The target is an integron-associated effector binding protein domain-containing protein from Bacillota, possibly one domain of it.

Target sequence: MQTIIIVLDPGELVNPDLDLRYCVPDRIAELTNDSIRDNGYDYIDTEEHKPGPLMGIWLETEDAGENWPAVLNILQMEKFRGNDLSKSAKIYISDHEADDIENCVLVYPQ

Starting nanobody, numbered sequentially along the chain: QVQLQESGGGLVQPGGSLRLSCAASGTNLGKRANGWYRQAPGKERELVASISSIGIIEYAESVEGRFTISRDNVKNTLYLQMNSLKPEDTAMYYCRDDRGGSWGQGTQVTVSS

Structures and effects on binding alike are computed, not measured, and reflect how a structure prediction model judges each interface.

The first design combines Ala33→Gly and Gly35→Trp in the binder's CDR1, and computed binding goes down. In the starting nanobody, Ala33 pairs backbones with target Tyr41 and rests against Tyr41 and Asp42, while Gly35 only grazes Tyr41. The variant has no reliable pose, so lost packing and added bulk are both possible causes. The start remains the incumbent, the best design so far.

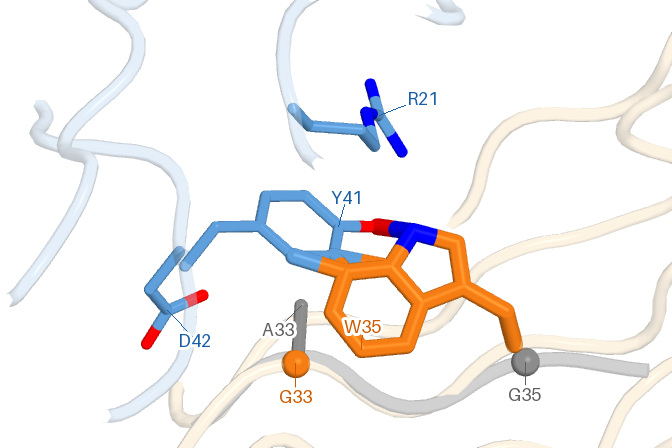
Ala33→Gly and Gly35→Trp near target Arg21, Tyr41 and Asp42, with old side chains gray, new ones orange and target residues blue. Throughout, dashed lines are the polar contacts of just the one model drawn; the discussion ignores those that don't recur across predictions.

Arg32→Pro in CDR1 with Ser52→Asp in CDR2 gives a large predicted loss. Arg32 hydrogen-bonds to the target's Asn39 backbone, packs against Gly40 and Trp58, and forms a salt bridge with Asp99. Ser52 touches target Tyr43. Proline lacks arginine's reach and charge, and aspartate adds negative charge near an acidic surface, but the model cannot place this variant confidently.

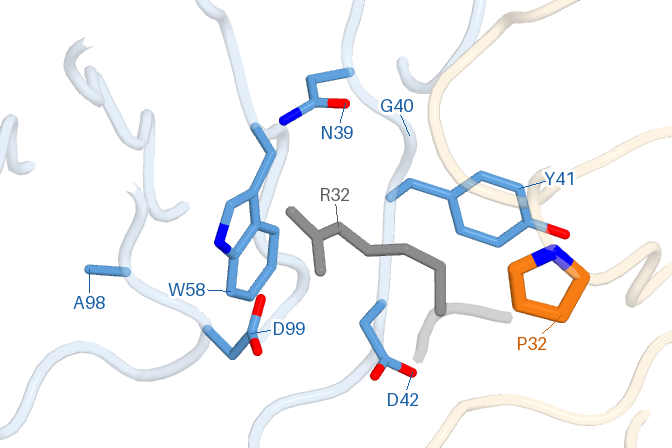
Arg32→Pro, laid onto the earlier pose, with target Asn39, Trp58 and Asp99.

Asp98→Glu in CDR3 is computed to be favorable. The aspartate makes a backbone hydrogen bond with target Gly40, whereas the glutamate, one methylene longer, packs against Tyr41. The pose shifts: binder Ala33 gains a hydrogen bond to Asp42, and Ile54 reaches Tyr43 and Asp45. The new fit apparently outweighs the loss of binder Lys31's salt bridges and Arg32's bond to Asn39. This design becomes the incumbent.

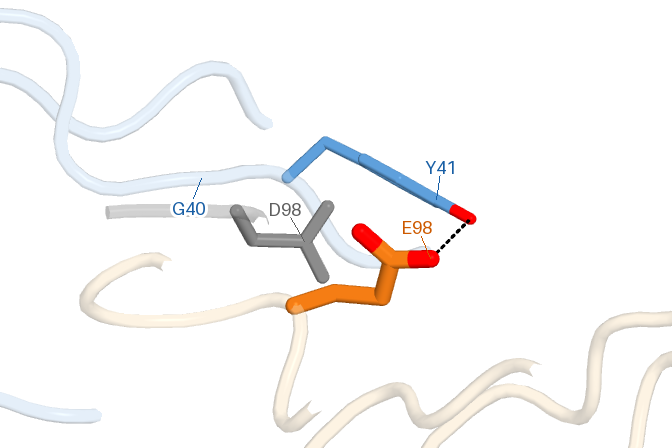
Asp98→Glu beside target Gly40 and Tyr41.

With Arg32→Ile and the CDR2 edit Glu58→Asp, the modelled interaction gets much weaker. In the incumbent, Arg32 pairs with target Asp99, and Glu58 bridges to target Arg21, hydrogen-bonds to Tyr43 and touches Leu18. One edit removes a charge and the other shortens a side chain. No dependable pose emerges, and their effects cannot be separated.

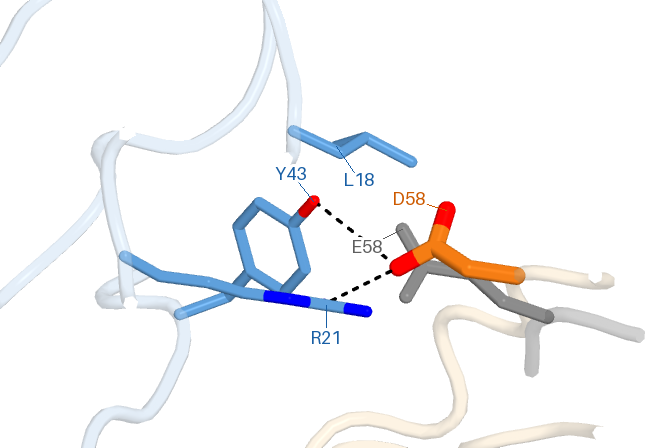
Glu58→Asp near target Leu18, Arg21 and Tyr43.

Ile56→Val in CDR2 and Gly100→Lys in CDR3 leave computed binding about the same. The smaller valine keeps contact with target Tyr43 but loses Pro53. Lysine forms a salt bridge with target Glu97, where glycine only brushed Asn39. The effects may cancel or both be minor, and the incumbent stays.

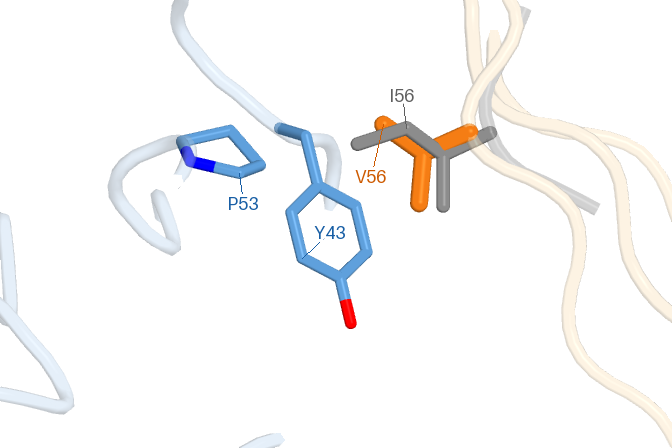
Ile56→Val with target Tyr43 and Pro53.

Pairing Arg32→Phe with Arg99→Gly in CDR3 is expected to reduce affinity sharply. Both arginines form salt bridges with the target's Asp99, and the binder's Arg99 also contacts Asn39 and Trp58. The variant's placement is uncertain, but removing both positive charges plausibly leaves this acidic loop without a partner.

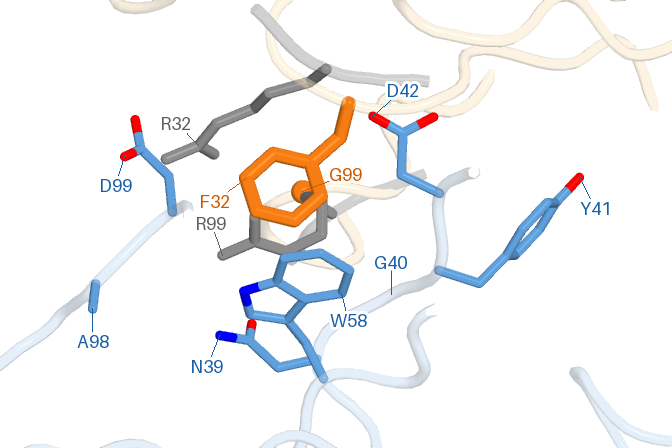
Arg99→Gly and Arg32→Phe near target Asn39, Trp58 and Asp99.

Ala33→Trp with Gly100→Arg is computed to be strongly unfavorable. Ala33 lies against target Tyr41 and Asp42, where an indole ring may not fit. Gly100 hardly touches the target and has already accepted lysine in a neutral pair. Suspicion therefore falls on tryptophan, though there is no trustworthy pose to confirm it.

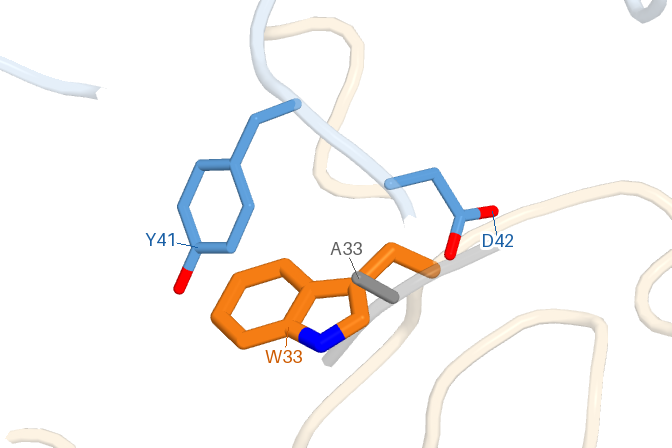
Ala33→Trp beside target Tyr41 and Asp42.

Next come Ser53→Asn in CDR2 and Glu98→Met, and computed binding falls steeply. Ser53 hydrogen-bonds to target Asp42 through both backbone and side chain, an arrangement that a longer amide may upset. Glu98 lies on target Tyr41, and methionine removes its charge. The model finds no convincing pose, leaving either edit a candidate.

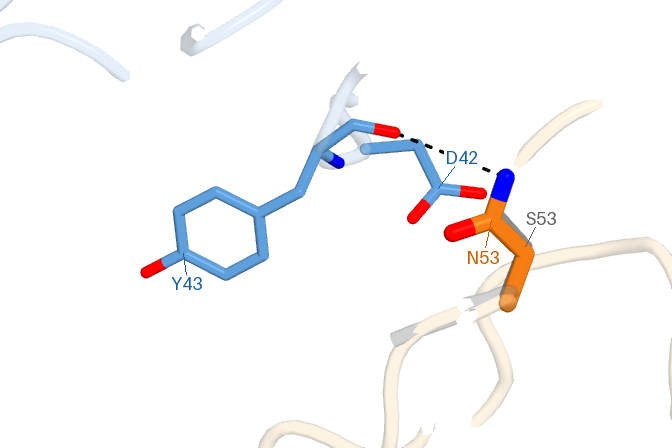
Ser53→Asn near target Asp42 and Tyr43.

Ala33→Val together with Ile56→Val brings a large predicted gain. Val33 packs on target Tyr41 and pairs with its backbone, replacing alanine's hydrogen bond to Asp42. Val56 keeps Tyr43 and gives up Pro53. Nearby, binder Arg32 regains its bond to Asn39 and packs on Tyr41. Valine favors an extended backbone, which may suit pairing with the target's strand, although this design does not isolate it. Both edits enter the incumbent.

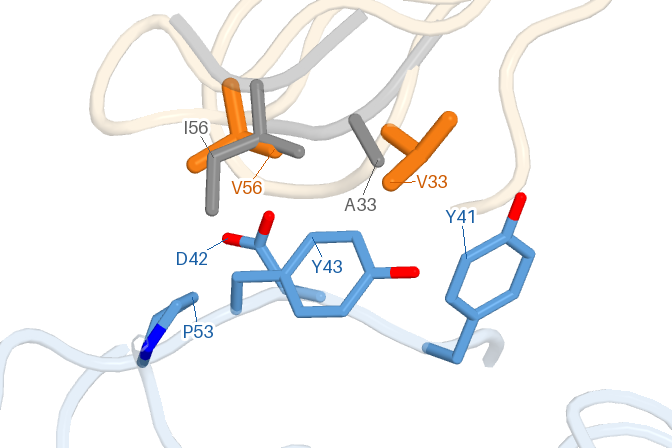
Ala33→Val and Ile56→Val with target Tyr41, Asp42, Tyr43 and Pro53.

Glu58→Ile alone makes the modelled interaction weaker. The glutamate's salt bridge to target Arg21 and hydrogen bond to Tyr43 disappear, and isoleucine only skims Tyr43. Binder Arg99 also loses its bridge to target Asp99. A hydrophobic side chain seems a poor match for this polar spot, so the edit is dropped.

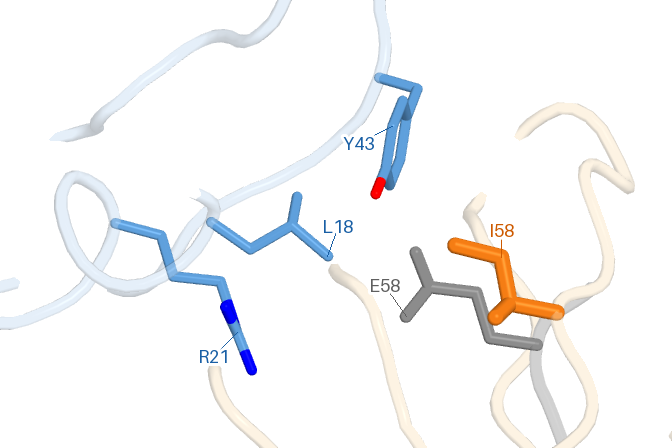
Glu58→Ile near target Leu18, Arg21 and Tyr43.

Two CDR2 edits, Ile54→Glu and Glu58→Asp, are expected to enhance affinity. Ile54 packs against target Tyr43 and Asp45, whereas Glu54 scarcely meets Asp45. Asp58 makes no lasting contact, so the bridge to target Arg21 is evidently dispensable here. Binder Glu98 gains packing on Tyr22, but more contacts are lost than made, and they do not explain the result. The pair is carried forward.

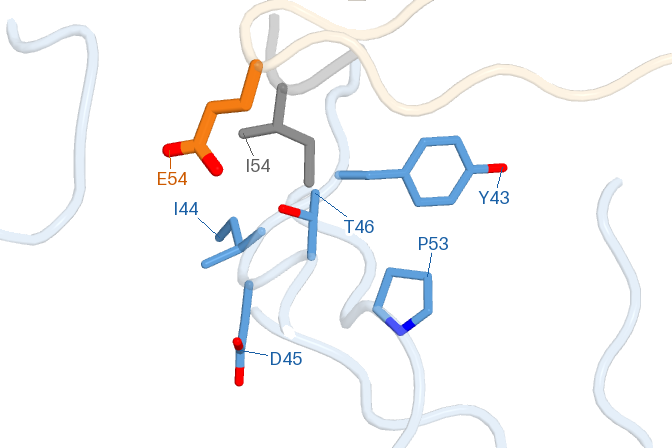
Ile54→Glu near target Tyr43, Asp45 and Pro53.

With Arg99→Lys and Gly100→Ser in CDR3, computed binding goes up. The arginine in this incumbent bridges only to target Glu97. Lysine reaches both Glu97 and Asp99, and its backbone hydrogen-bonds to Asn39, which also gains a bond from binder Arg32. Ser100 has no persistent contact. Lysine's fit between the acids is the likelier cause, but the edits arrive together, and both join the incumbent.

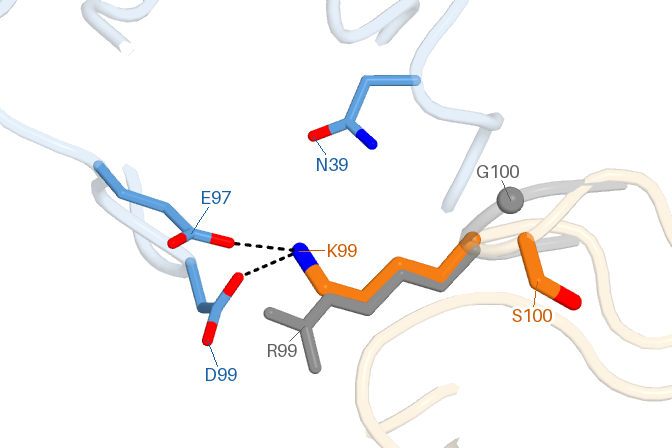
Arg99→Lys and Gly100→Ser with target Asn39, Glu97 and Asp99.

The combination of Ser53→Gly and Glu98→Arg is a large predicted loss. Glycine keeps the backbone bond to target Asp42 but loses the side-chain one. Arg98 still packs on target Tyr22 and Tyr41 and adds a salt bridge to Asp38, yet lacks glutamate's hydrogen bond to Tyr22. The binder's framework Tyr37 and CDR3 Arg96 also lose hydrogen bonds to the helix bearing Arg21 and Tyr22. One new salt bridge apparently cannot repay these losses.

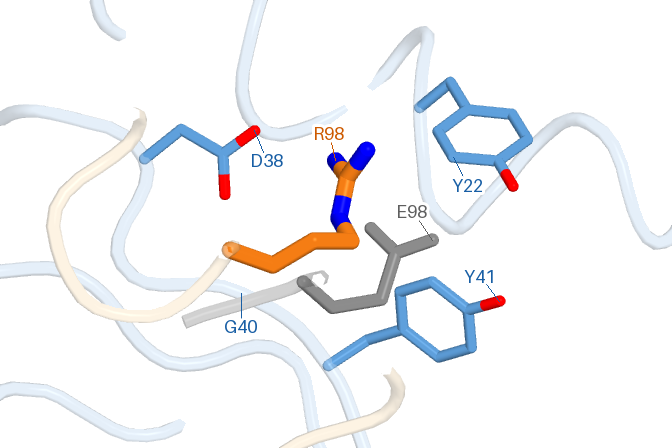
Glu98→Arg among target Tyr22, Asp38, Gly40 and Tyr41.

The reversion Val33→Ala is expected to reduce affinity greatly. Valine now packs across target Tyr41, Asp42 and Tyr43. Alanine retains the backbone pairing and adds a bond to Asp42, but packs only on Tyr41. Binder Arg96 loses its hydrogen bond to Tyr22, and Lys99 its bridge to target Asp99. This single edit isolates valine's value, which probably lies in filling the space along the strand.

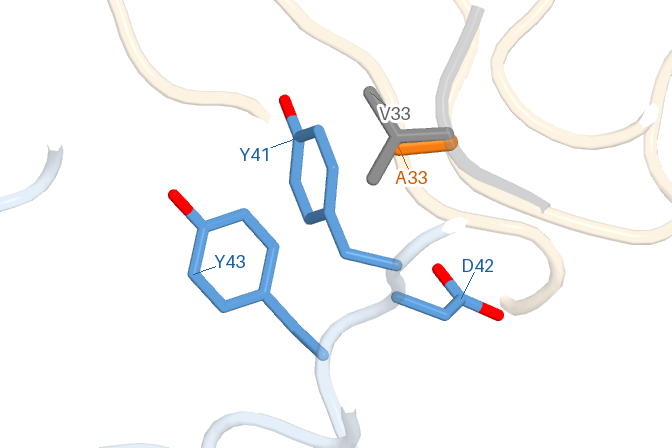
Val33→Ala against target Tyr41, Asp42 and Tyr43.

After Arg32→His, the modelled interaction is far weaker. Arginine hydrogen-bonds to target Asn39, lies against Gly40, Tyr41 and Trp58, and pairs with Asp99. Histidine is shorter and mostly neutral, and the variant cannot be placed with confidence. As a lone edit, it supports the inference that this site needs both length and positive charge.

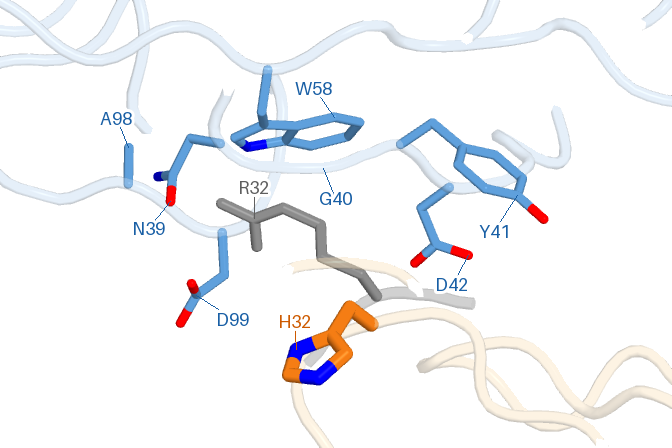
Arg32→His near target Asn39, Tyr41, Trp58 and Asp99.

Ser52→His is computed to be unfavorable. Both residues touch target Tyr43, but with histidine, binder Tyr37 and Arg96 lose their hydrogen bonds to the target's Arg21–Tyr22 helix. The larger ring may nudge the nanobody out of position, so serine stays.

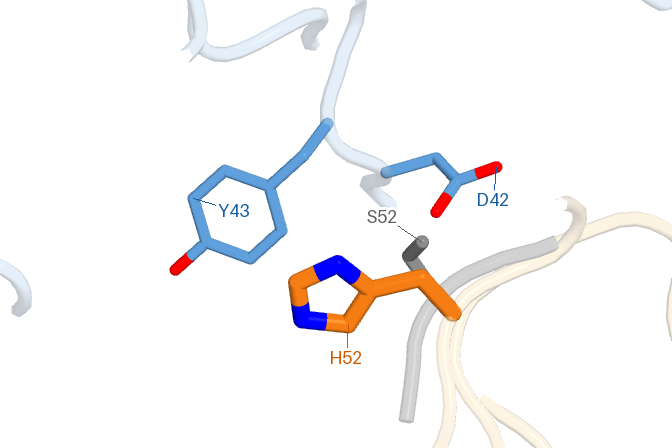
Ser52→His beside target Asp42 and Tyr43.

For Arg32→Gly with Val56→Arg, computed binding drops sharply, and no credible pose is found. Val56 has no steady target contact in the incumbent, while glycine removes the side chain that spans target Asn39, Trp58 and Asp99. That loss is the likelier cause, consistent with every other replacement of Arg32.

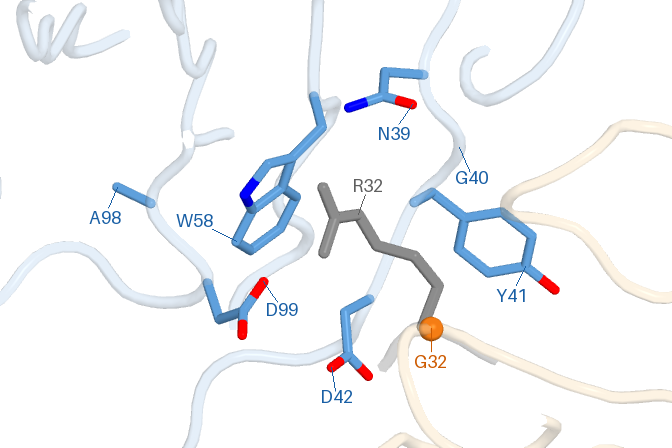
Arg32→Gly near target Asn39, Trp58 and Asp99.

The best design overall is the incumbent carrying Ala33→Val, Ile54→Glu, Ile56→Val, Glu58→Asp, Asp98→Glu, Arg99→Lys and Gly100→Ser. Its interface is confidently modelled, and its predicted binding is far stronger than that of the start.

Final sequence: QVQLQESGGGLVQPGGSLRLSCAASGTNLGKRVNGWYRQAPGKERELVASISSEGVIDYAESVEGRFTISRDNVKNTLYLQMNSLKPEDTAMYYCRDEKSGSWGQGTQVTVSS

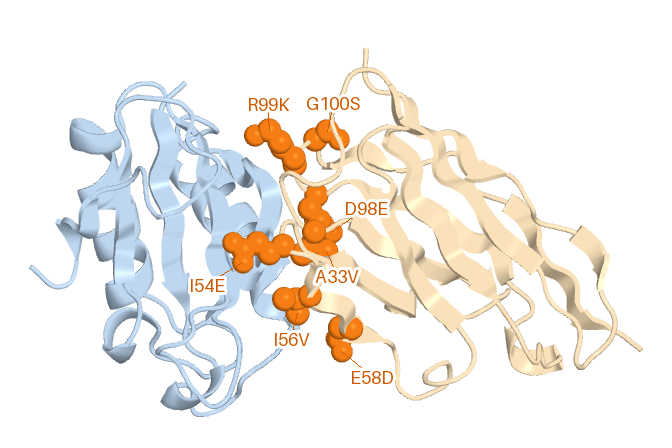
The final complex, with the target pale blue, the binder pale orange and side chains that differ from the start as orange spheres.

The predictions favor a binder that lies along the target's Asn39–Tyr43 strand while holding the acidic loop and the Tyr22 helix. At binder position 33 they favor valine, compact and branched, with its backbone paired to target Tyr41. Toward the target's Glu97 and Asp99 they favor long, positive side chains, above all Arg32, supported by Lys99 and Lys31. Small serines suit binder positions 52 and 53, against target Tyr43 and Asp42. Glutamate at 98 fits between target Tyr41 and Tyr22, with binder Tyr37 and Arg96 completing the hydrogen bonds to the helix.

Binder positions 54, 56, 58 and 100 make no steady contacts in the final model and appear more flexible in their requirements, though isoleucine at 58 is disfavored. The predictions argue against replacing Arg32, shrinking Val33, putting bulky rings at 33 or 52, and trading the hydrogen bonds around target Asp42 and Tyr22 for an extra salt bridge.